Engineer: A phenylalanine sits in a loop at the very end of our target, a DUF3850 domain-containing protein from Bacillota, and a nanobody gathers several side chains around it.

The target sequence is MISVKGDDFKMAEHTRHKLKIKEDFANAIITGDKNFEIRKNDRGFQRGDLIEFVVVDDKGVAHHHEIDEYIYKINYVMNGYGLKNGYVVFGIEDVFK

The starting nanobody is QVQLQESGGGLVQPGGSLRLSCAASGRTFDARFVSWFRQAPGKEREFVATANWKTGRTFYADSVQGRFTVSRDNAKNTVYLQMNSLKPEDTAVYYCAIDVLLEYDGAEDYWGQGTQVTVSS

This is the structural model for those sequences.
Amino acid sequence: MISVKGDDFKMAEHTRHKLKIKEDFANAIITGDKNFEIRKNDRGFQRGDLIEFVVVDDKGVAHHHEIDEYIYKINYVMNGYGLKNGYVVFGIEDVFK
Amino acid sequence: QVQLQESGGGLVQPGGSLRLSCAASGRTFDARFVSWFRQAPGKEREFVATANWKTGRTFYADSVQGRFTVSRDNAKNTVYLQMNSLKPEDTAVYYCAIDVLLEYDGAEDYWGQGTQVTVSS
């Protein structure tokens, strides 16, 4: 039986990204106070892409979190406006609504 | 640490139905999502459907919405893809994948070997 590990899936239409996030940011997303991310655009984030989060601590160690139950969709992407070159802001919404 | 085995593929006429099975064994307690993907010859792997492992909530690709249904048998650790109103463009190898988050190790995806679905006259 063969198992293949991967961070992201290449899809015909949209990409599913697996992103690390710190607990306090994940908490803010769960409460609805935060509905966006600022990231280096090293993965080509596009509107319609899917996001899965993994909560990590300051040492990069993964922990379970309520956000484990969710997949988000990117609904808006922008750059410029003082962002460092190569960075984007993207908005997210829960796909399981 | 998780093993997946797809089954139920075969040859079917347009408009027909098939039910695929994905049997999971091993460390499934920490599973977050189970998904179906498909790949036709010469094409990139395409998302089909996802179910949340614990809650059963589902999300479908537009191309299959209303025709395909994901379900799970909790007692058997088996996920099903019911495919109705099949079209020739549904012809592909279908894969199931499970996302598992292990404390301290992180999130990992595990894939089955695939099952062939052919929709042809």
């Amino acid at each position: 039986m063969i198992s293949v590990k991967g961070d992201d899936f290449k899809m015909a239409e949209h990409t599913r990204h697996k992103l690390k996030i710190k607990e306090d940011f994940a908490n803010a997303i769960i409460t609805g106070d935060k509905n966006f991310e600022i990231r280096k655009n090293d993965r080509g984030f596009q509107r319609g892409d899917l996001i899965e989060f993994v909560v990590v601590d300051d040492k990069g160690v993964a922990h379970h979190h309520e956000i484990d139950e969710y997949i988000y969709k990117i609904n808006y992407v922008m750059n410029g406006y003082g962002l460092k070159n190569g960075y984007v802001v993207f908005g997210i919404e829960d796909v399981f609504k | 640490q998780v093993q997946l085995q797809e089954s139920g593929g075969g040859l079917v006429q347009p408009g027909g139905s098939l039910r695929l099975s994905c049997a999971a064994s091993g460390r499934t307690f920490d599973a977050r999502f189970v998904s179906w993907f498909r790949q036709a010859p010469g094409k990139e792997r395409e998302f089909v459907a996802t179910a949340n492992w614990k809650t059963g909530r589902t999300f479908y690709a537009d191309s299959v919405q209303g025709r395909f249904t994901v379900s799970r048998d909790n007692a058997k650790n088996t996920v099903y893809l019911q495919m109705n109103s099949l079209k020739p463009e549904d012809t592909a190898v279908y894969y199931c994948a499970i996302d598992v988050l292990l404390e301290y190790d992180g999130a990992e995806d595990y894939w089955g070997q695939g099952t062939q679905v052919t929709v042809s006259s």

Numbering is sequential along each chain, without an antibody scheme. What surrounds that phenylalanine?

Analyst: It is target F96, and it meets binder F33, N52, R57 and F59. Nearby, the target offers acidic D68 and E69 on a helix, basic R16 and K18 on a strand, and a loop from G60 to H64 beside the binder's CDR3. All structures and outcomes here are computed, with binding judged from modelled interfaces rather than measured. Each trial is compared with the template, the best design so far.

Engineer: What does F33Y/A107G do?

Analyst: Predicted binding is much weaker, with no reliable placement of the binder. In the template, CDR1's F33 nestles among target E52, E69, Y70, I71 and F96, while A107 touches target K18. An added hydroxyl may crowd that spot, or glycine may loosen CDR3.

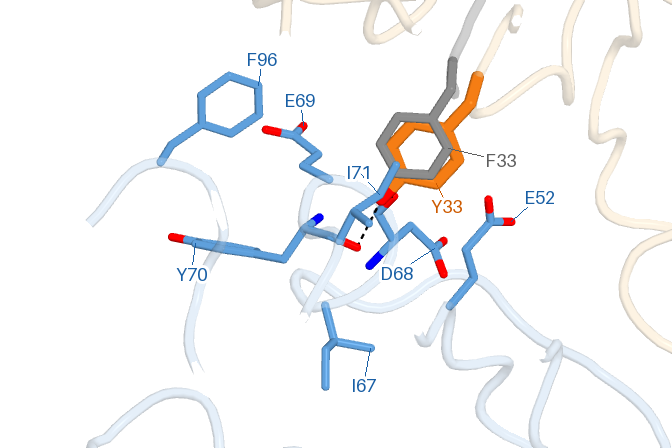
F33Y is shown with target E52, E69, Y70, I71 and F96, with the old side chain gray, the new one orange and the target blue. In every panel, a dashed line is a polar contact in that particular model; only those that persist from model to model count as bonds in the text.

Engineer: And L101A?

Analyst: This also leaves predicted binding far weaker and the pose uncertain. CDR3's L101 rests against target V54 and H64, and alanine probably cannot fill that space.

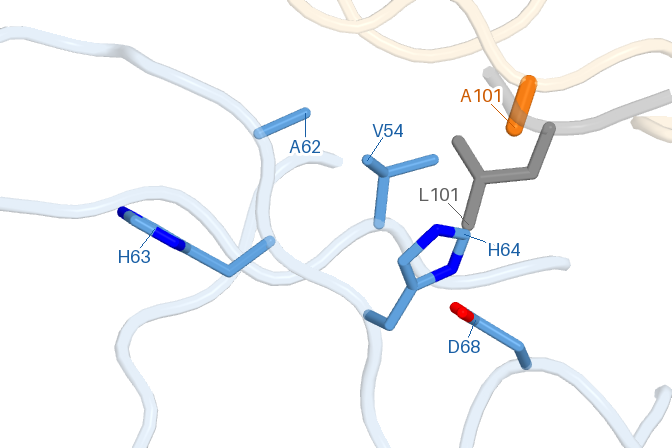
L101A is shown with target V54, A62, H63 and H64.

Engineer: What about N52S, in CDR2?

Analyst: Predicted binding is stronger, so this becomes the template. Serine gives up asparagine's contacts with target F96 and the E69 backbone but still hydrogen-bonds to E69. The backbones of binder K54 and T55 now bond to E69 too, suggesting that a smaller residue lets the loop close around the carboxylate.

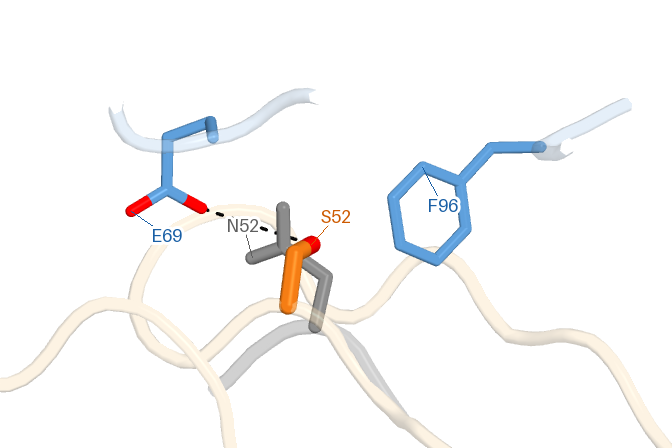
N52S is shown with target E69 and F96.

Engineer: How does S52W compare?

Analyst: It makes predicted binding much weaker. Tryptophan reaches target I71, F96 and the D68 backbone, but serine's bond to E69 goes, as does the salt bridge from binder R32 to target E52. The bulk seems to disturb its neighbours.

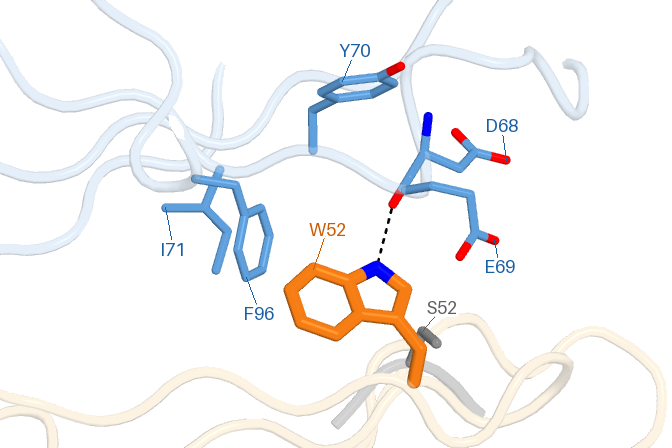
S52W is shown with target D68, E69, I71 and F96, the old binder laid onto the new pose.

Engineer: And T55Y, in the same loop?

Analyst: Predicted binding weakens sharply. Tyrosine keeps threonine's backbone bond to target E69 and adds contact with E66, but the binder shifts and its D30 no longer rests against target H64. Accommodating the ring may force that movement.

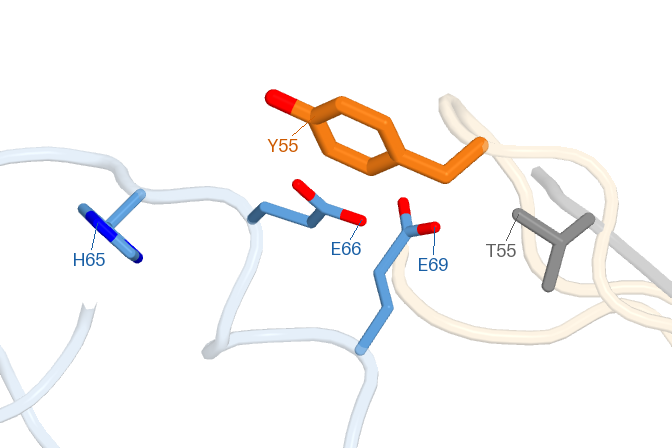
T55Y is shown with target H65, E66 and E69.

Engineer: What comes of A97R/E103Q/Y110W?

Analyst: The result is far weaker predicted binding. Q103 gains a backbone bond to target A62, and position 110 moves from target S3 to K5. Where alanine had no lasting contact, R97 pairs with target E52 but sits near positive R16 and K18, and binder R32 loses its own bridge to E52. Repulsion and competition are plausible, though the arginine is not tested alone.

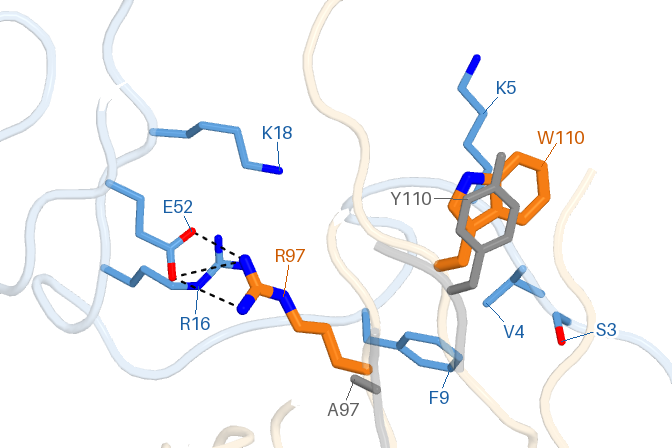
Y110W and A97R are shown with target S3, K5, R16, K18 and E52.

Engineer: How about D99E/L102S?

Analyst: This pair gives stronger predicted binding and is carried forward. E99 keeps aspartate's salt bridge to target K18 and also lies against the lysine, although it remains near acidic target E52. Position 102 only grazes target A62 either way, while binder L101 gains contact with A62 and H63. Glutamate's reach may help, but so may the serine.

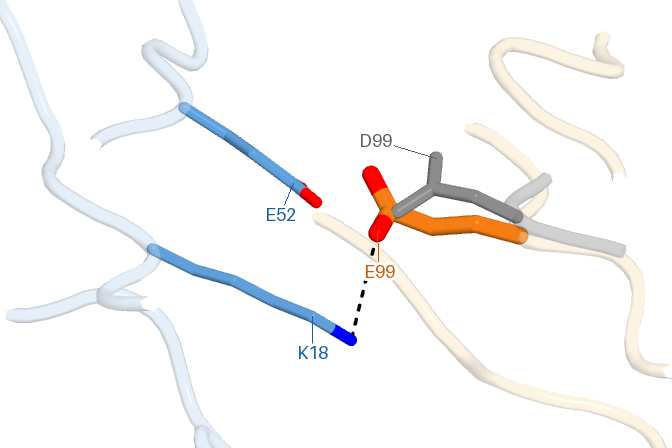
D99E is shown with target K18 and E52.

Engineer: What happens with R57P?

Analyst: Predicted binding gets weaker. CDR2's arginine lies along target Y70 and F96 and forms a salt bridge with D94. Proline retains only F96, so the lost reach and charge are the likely cost.

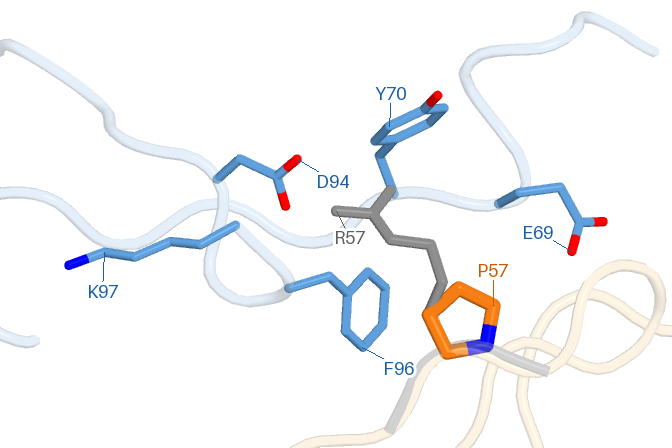
R57P is shown with target Y70, D94 and F96.

Engineer: And E103K/G106Y/E108K?

Analyst: Predicted binding strengthens, and all three join the template. Glycine merely brushed the target, whereas Y106 covers target K20, V54, V56 and A62 and hydrogen-bonds to the G60 backbone. K103 keeps glutamate's contact with target V61 and backbone bond to A62, and position 108 makes no lasting contact either way. The ring on a largely hydrophobic patch is the likeliest explanation, although the charge reversals could contribute.

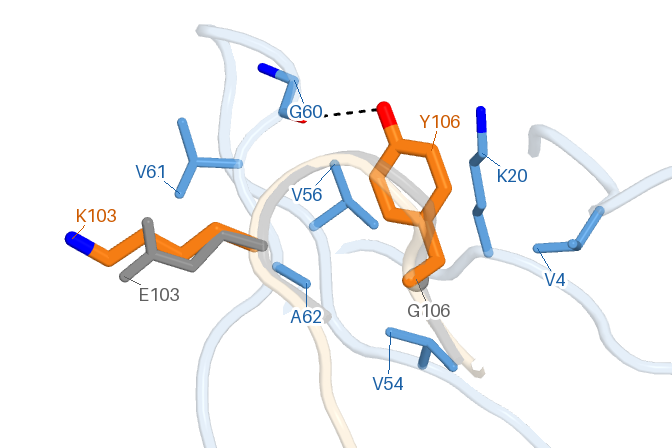
G106Y and E103K are shown with target K20, V54, V56, G60, V61 and A62.

Engineer: Where does D30N/Y106G lead?

Analyst: To weaker predicted binding. N30 preserves aspartate's hydrogen bond to target H64, but glycine gives up nearly everything the tyrosine touched, and binder S52 loses its bond to target E69. That fits a useful role for Y106 without isolating it.

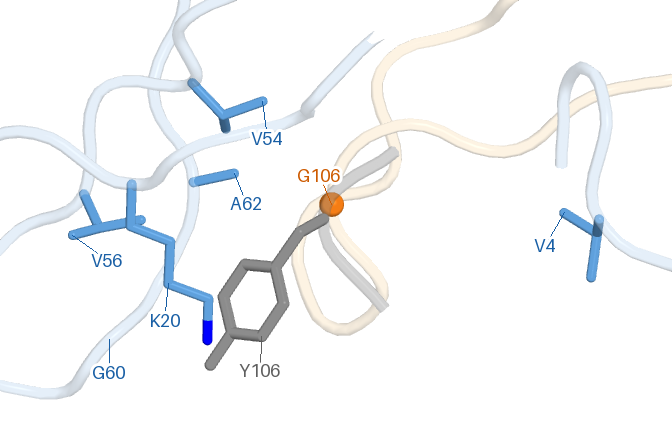
Y106G is shown with target K20, V54, V56, G60 and A62.

Engineer: What about D30H/Y104W?

Analyst: Predicted binding is much weaker. H30 loses aspartate's hold on target H64, and W104 loses tyrosine's contact with target V61. The bridge from binder R32 to target D68 also breaks. Either larger side chain may fit poorly.

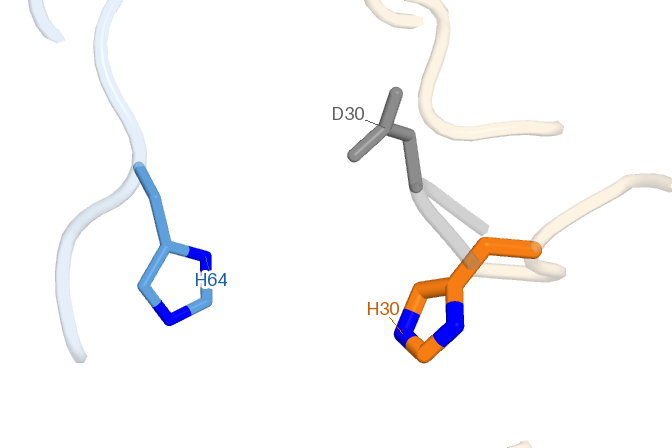
D30H is shown with target H64.

Engineer: And F33M/Y106R?

Analyst: They weaken predicted binding greatly, leaving no trustworthy pose. Both remove well-seated rings, one beside target Y70, I71 and F96, the other over V54 and V56. Flexible chains may replace them poorly, and arginine could be repelled by target K20.

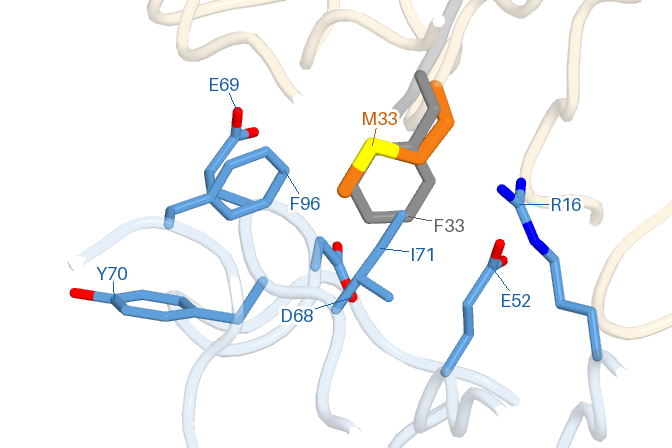
F33M is shown with target E52, E69, Y70, I71 and F96.

Engineer: How does S52N/K103R fare?

Analyst: Predicted binding comes out weaker. R103 makes the same contacts as lysine. N52 regains target F96, but the backbones of binder W53 and K54 release target E69. This mirrors N52S and again suggests that serine suits the loop better.

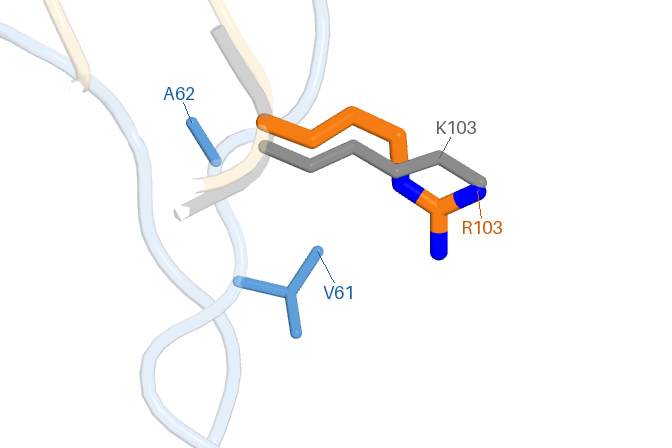
K103R is shown with target V61 and A62.

Engineer: What does S35F/R57G do?

Analyst: It gives weaker predicted binding. F35 trades serine's hydrogen bond to target R16 for contact with R16 and I71, and binder T50 loses its R16 bond too. G57 abandons target E69, Y70 and D94 and only skims F96. Either loss could matter, and the second echoes R57P.

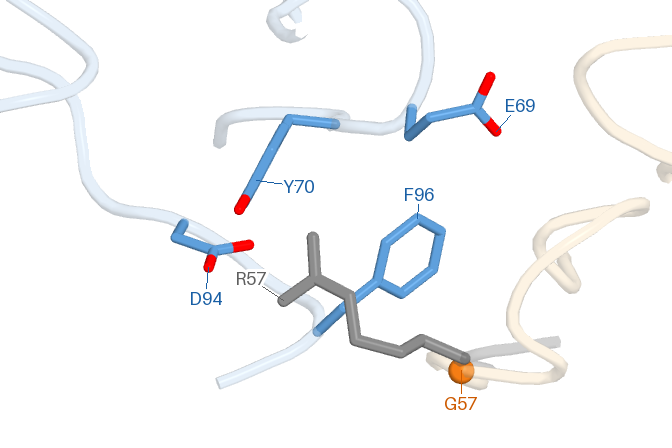
R57G is shown with target E69, Y70, D94 and F96.

Engineer: And D30N/L101Y/K103G?

Analyst: Predicted binding is far weaker, and the binder shifts. Y101 leaves target A62 and H63 for D68 and E69, keeping H64. N30 and G103 lose their hold on the target loop, and binder R32 loses its bridge to target D68. Since N30 keeps its contacts in the earlier trial, the CDR3 substitutions are the likelier cause.

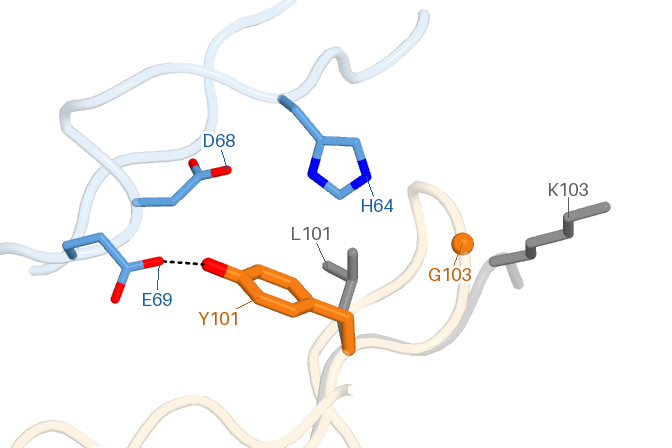
L101Y and K103G are shown with target H64, D68 and E69, the old binder laid onto the new pose.

Engineer: What about S102R/Y106V?

Analyst: Here predicted binding becomes much weaker and the pose moves. R102 loses serine's faint contact with target A62 and finds no partner. V106 only grazes target K18, leaving tyrosine's patch uncovered. Hydrophobicity without reach may be insufficient, though the arginine could share the blame.

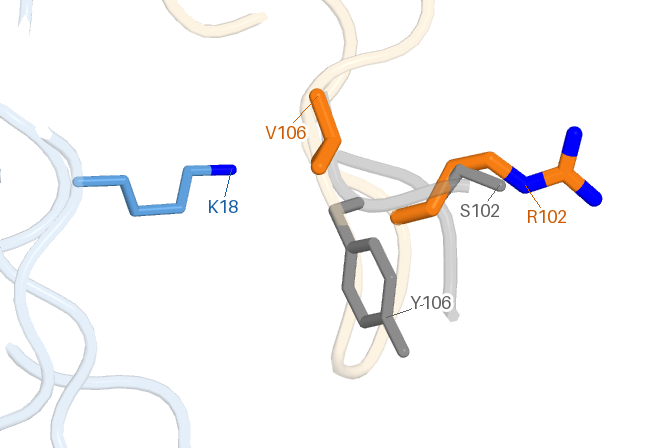
Y106V and S102R are shown with target K18, the old binder laid onto the new pose.

Engineer: Which design is best overall?

Analyst: The one carrying N52S/D99E/L102S/E103K/G106Y/E108K. Its modelled interface is confident, and its predicted binding is far stronger than the start's.

Its sequence is QVQLQESGGGLVQPGGSLRLSCAASGRTFDARFVSWFRQAPGKEREFVATASWKTGRTFYADSVQGRFTVSRDNAKNTVYLQMNSLKPEDTAVYYCAIEVLSKYDYAKDYWGQGTQVTVSS

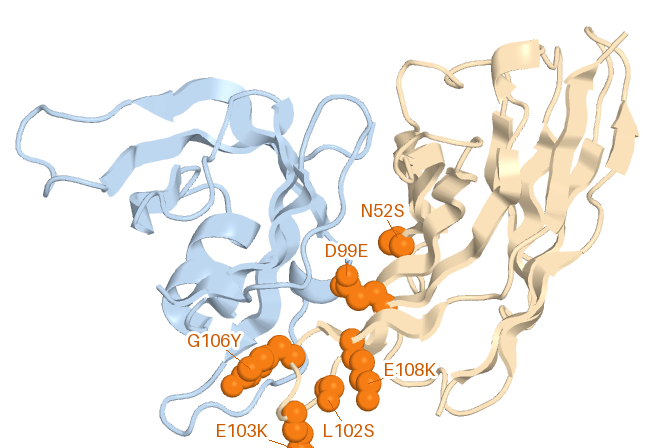
The final complex is shown with the target pale blue, the binder pale orange and side chains differing from the start as orange spheres.

Engineer: So what does this target want from a binder?

Analyst: The predictions favor a small serine at binder position 52, letting the CDR2 backbone surround target E69, and an arginine at 57 spanning target Y70, D94 and F96. In CDR3 they favor leucine at 101 beside the target's histidine loop. With less certainty, because these come from combined substitutions, they favor phenylalanine at 33, tyrosine at 106 over target V54 and V56, and glutamate at 99 against target K18. The best model also keeps binder D30 on target H64, binder R32 bridging target E52 and D68, and small hydroxyl side chains at 35 and 50 facing target R16.

The predictions argue against large rings at 52 or 55, shrinking 57 or 101, and probably positive charge beside target R16 and K18. New contacts tend not to pay when they displace that existing polar network.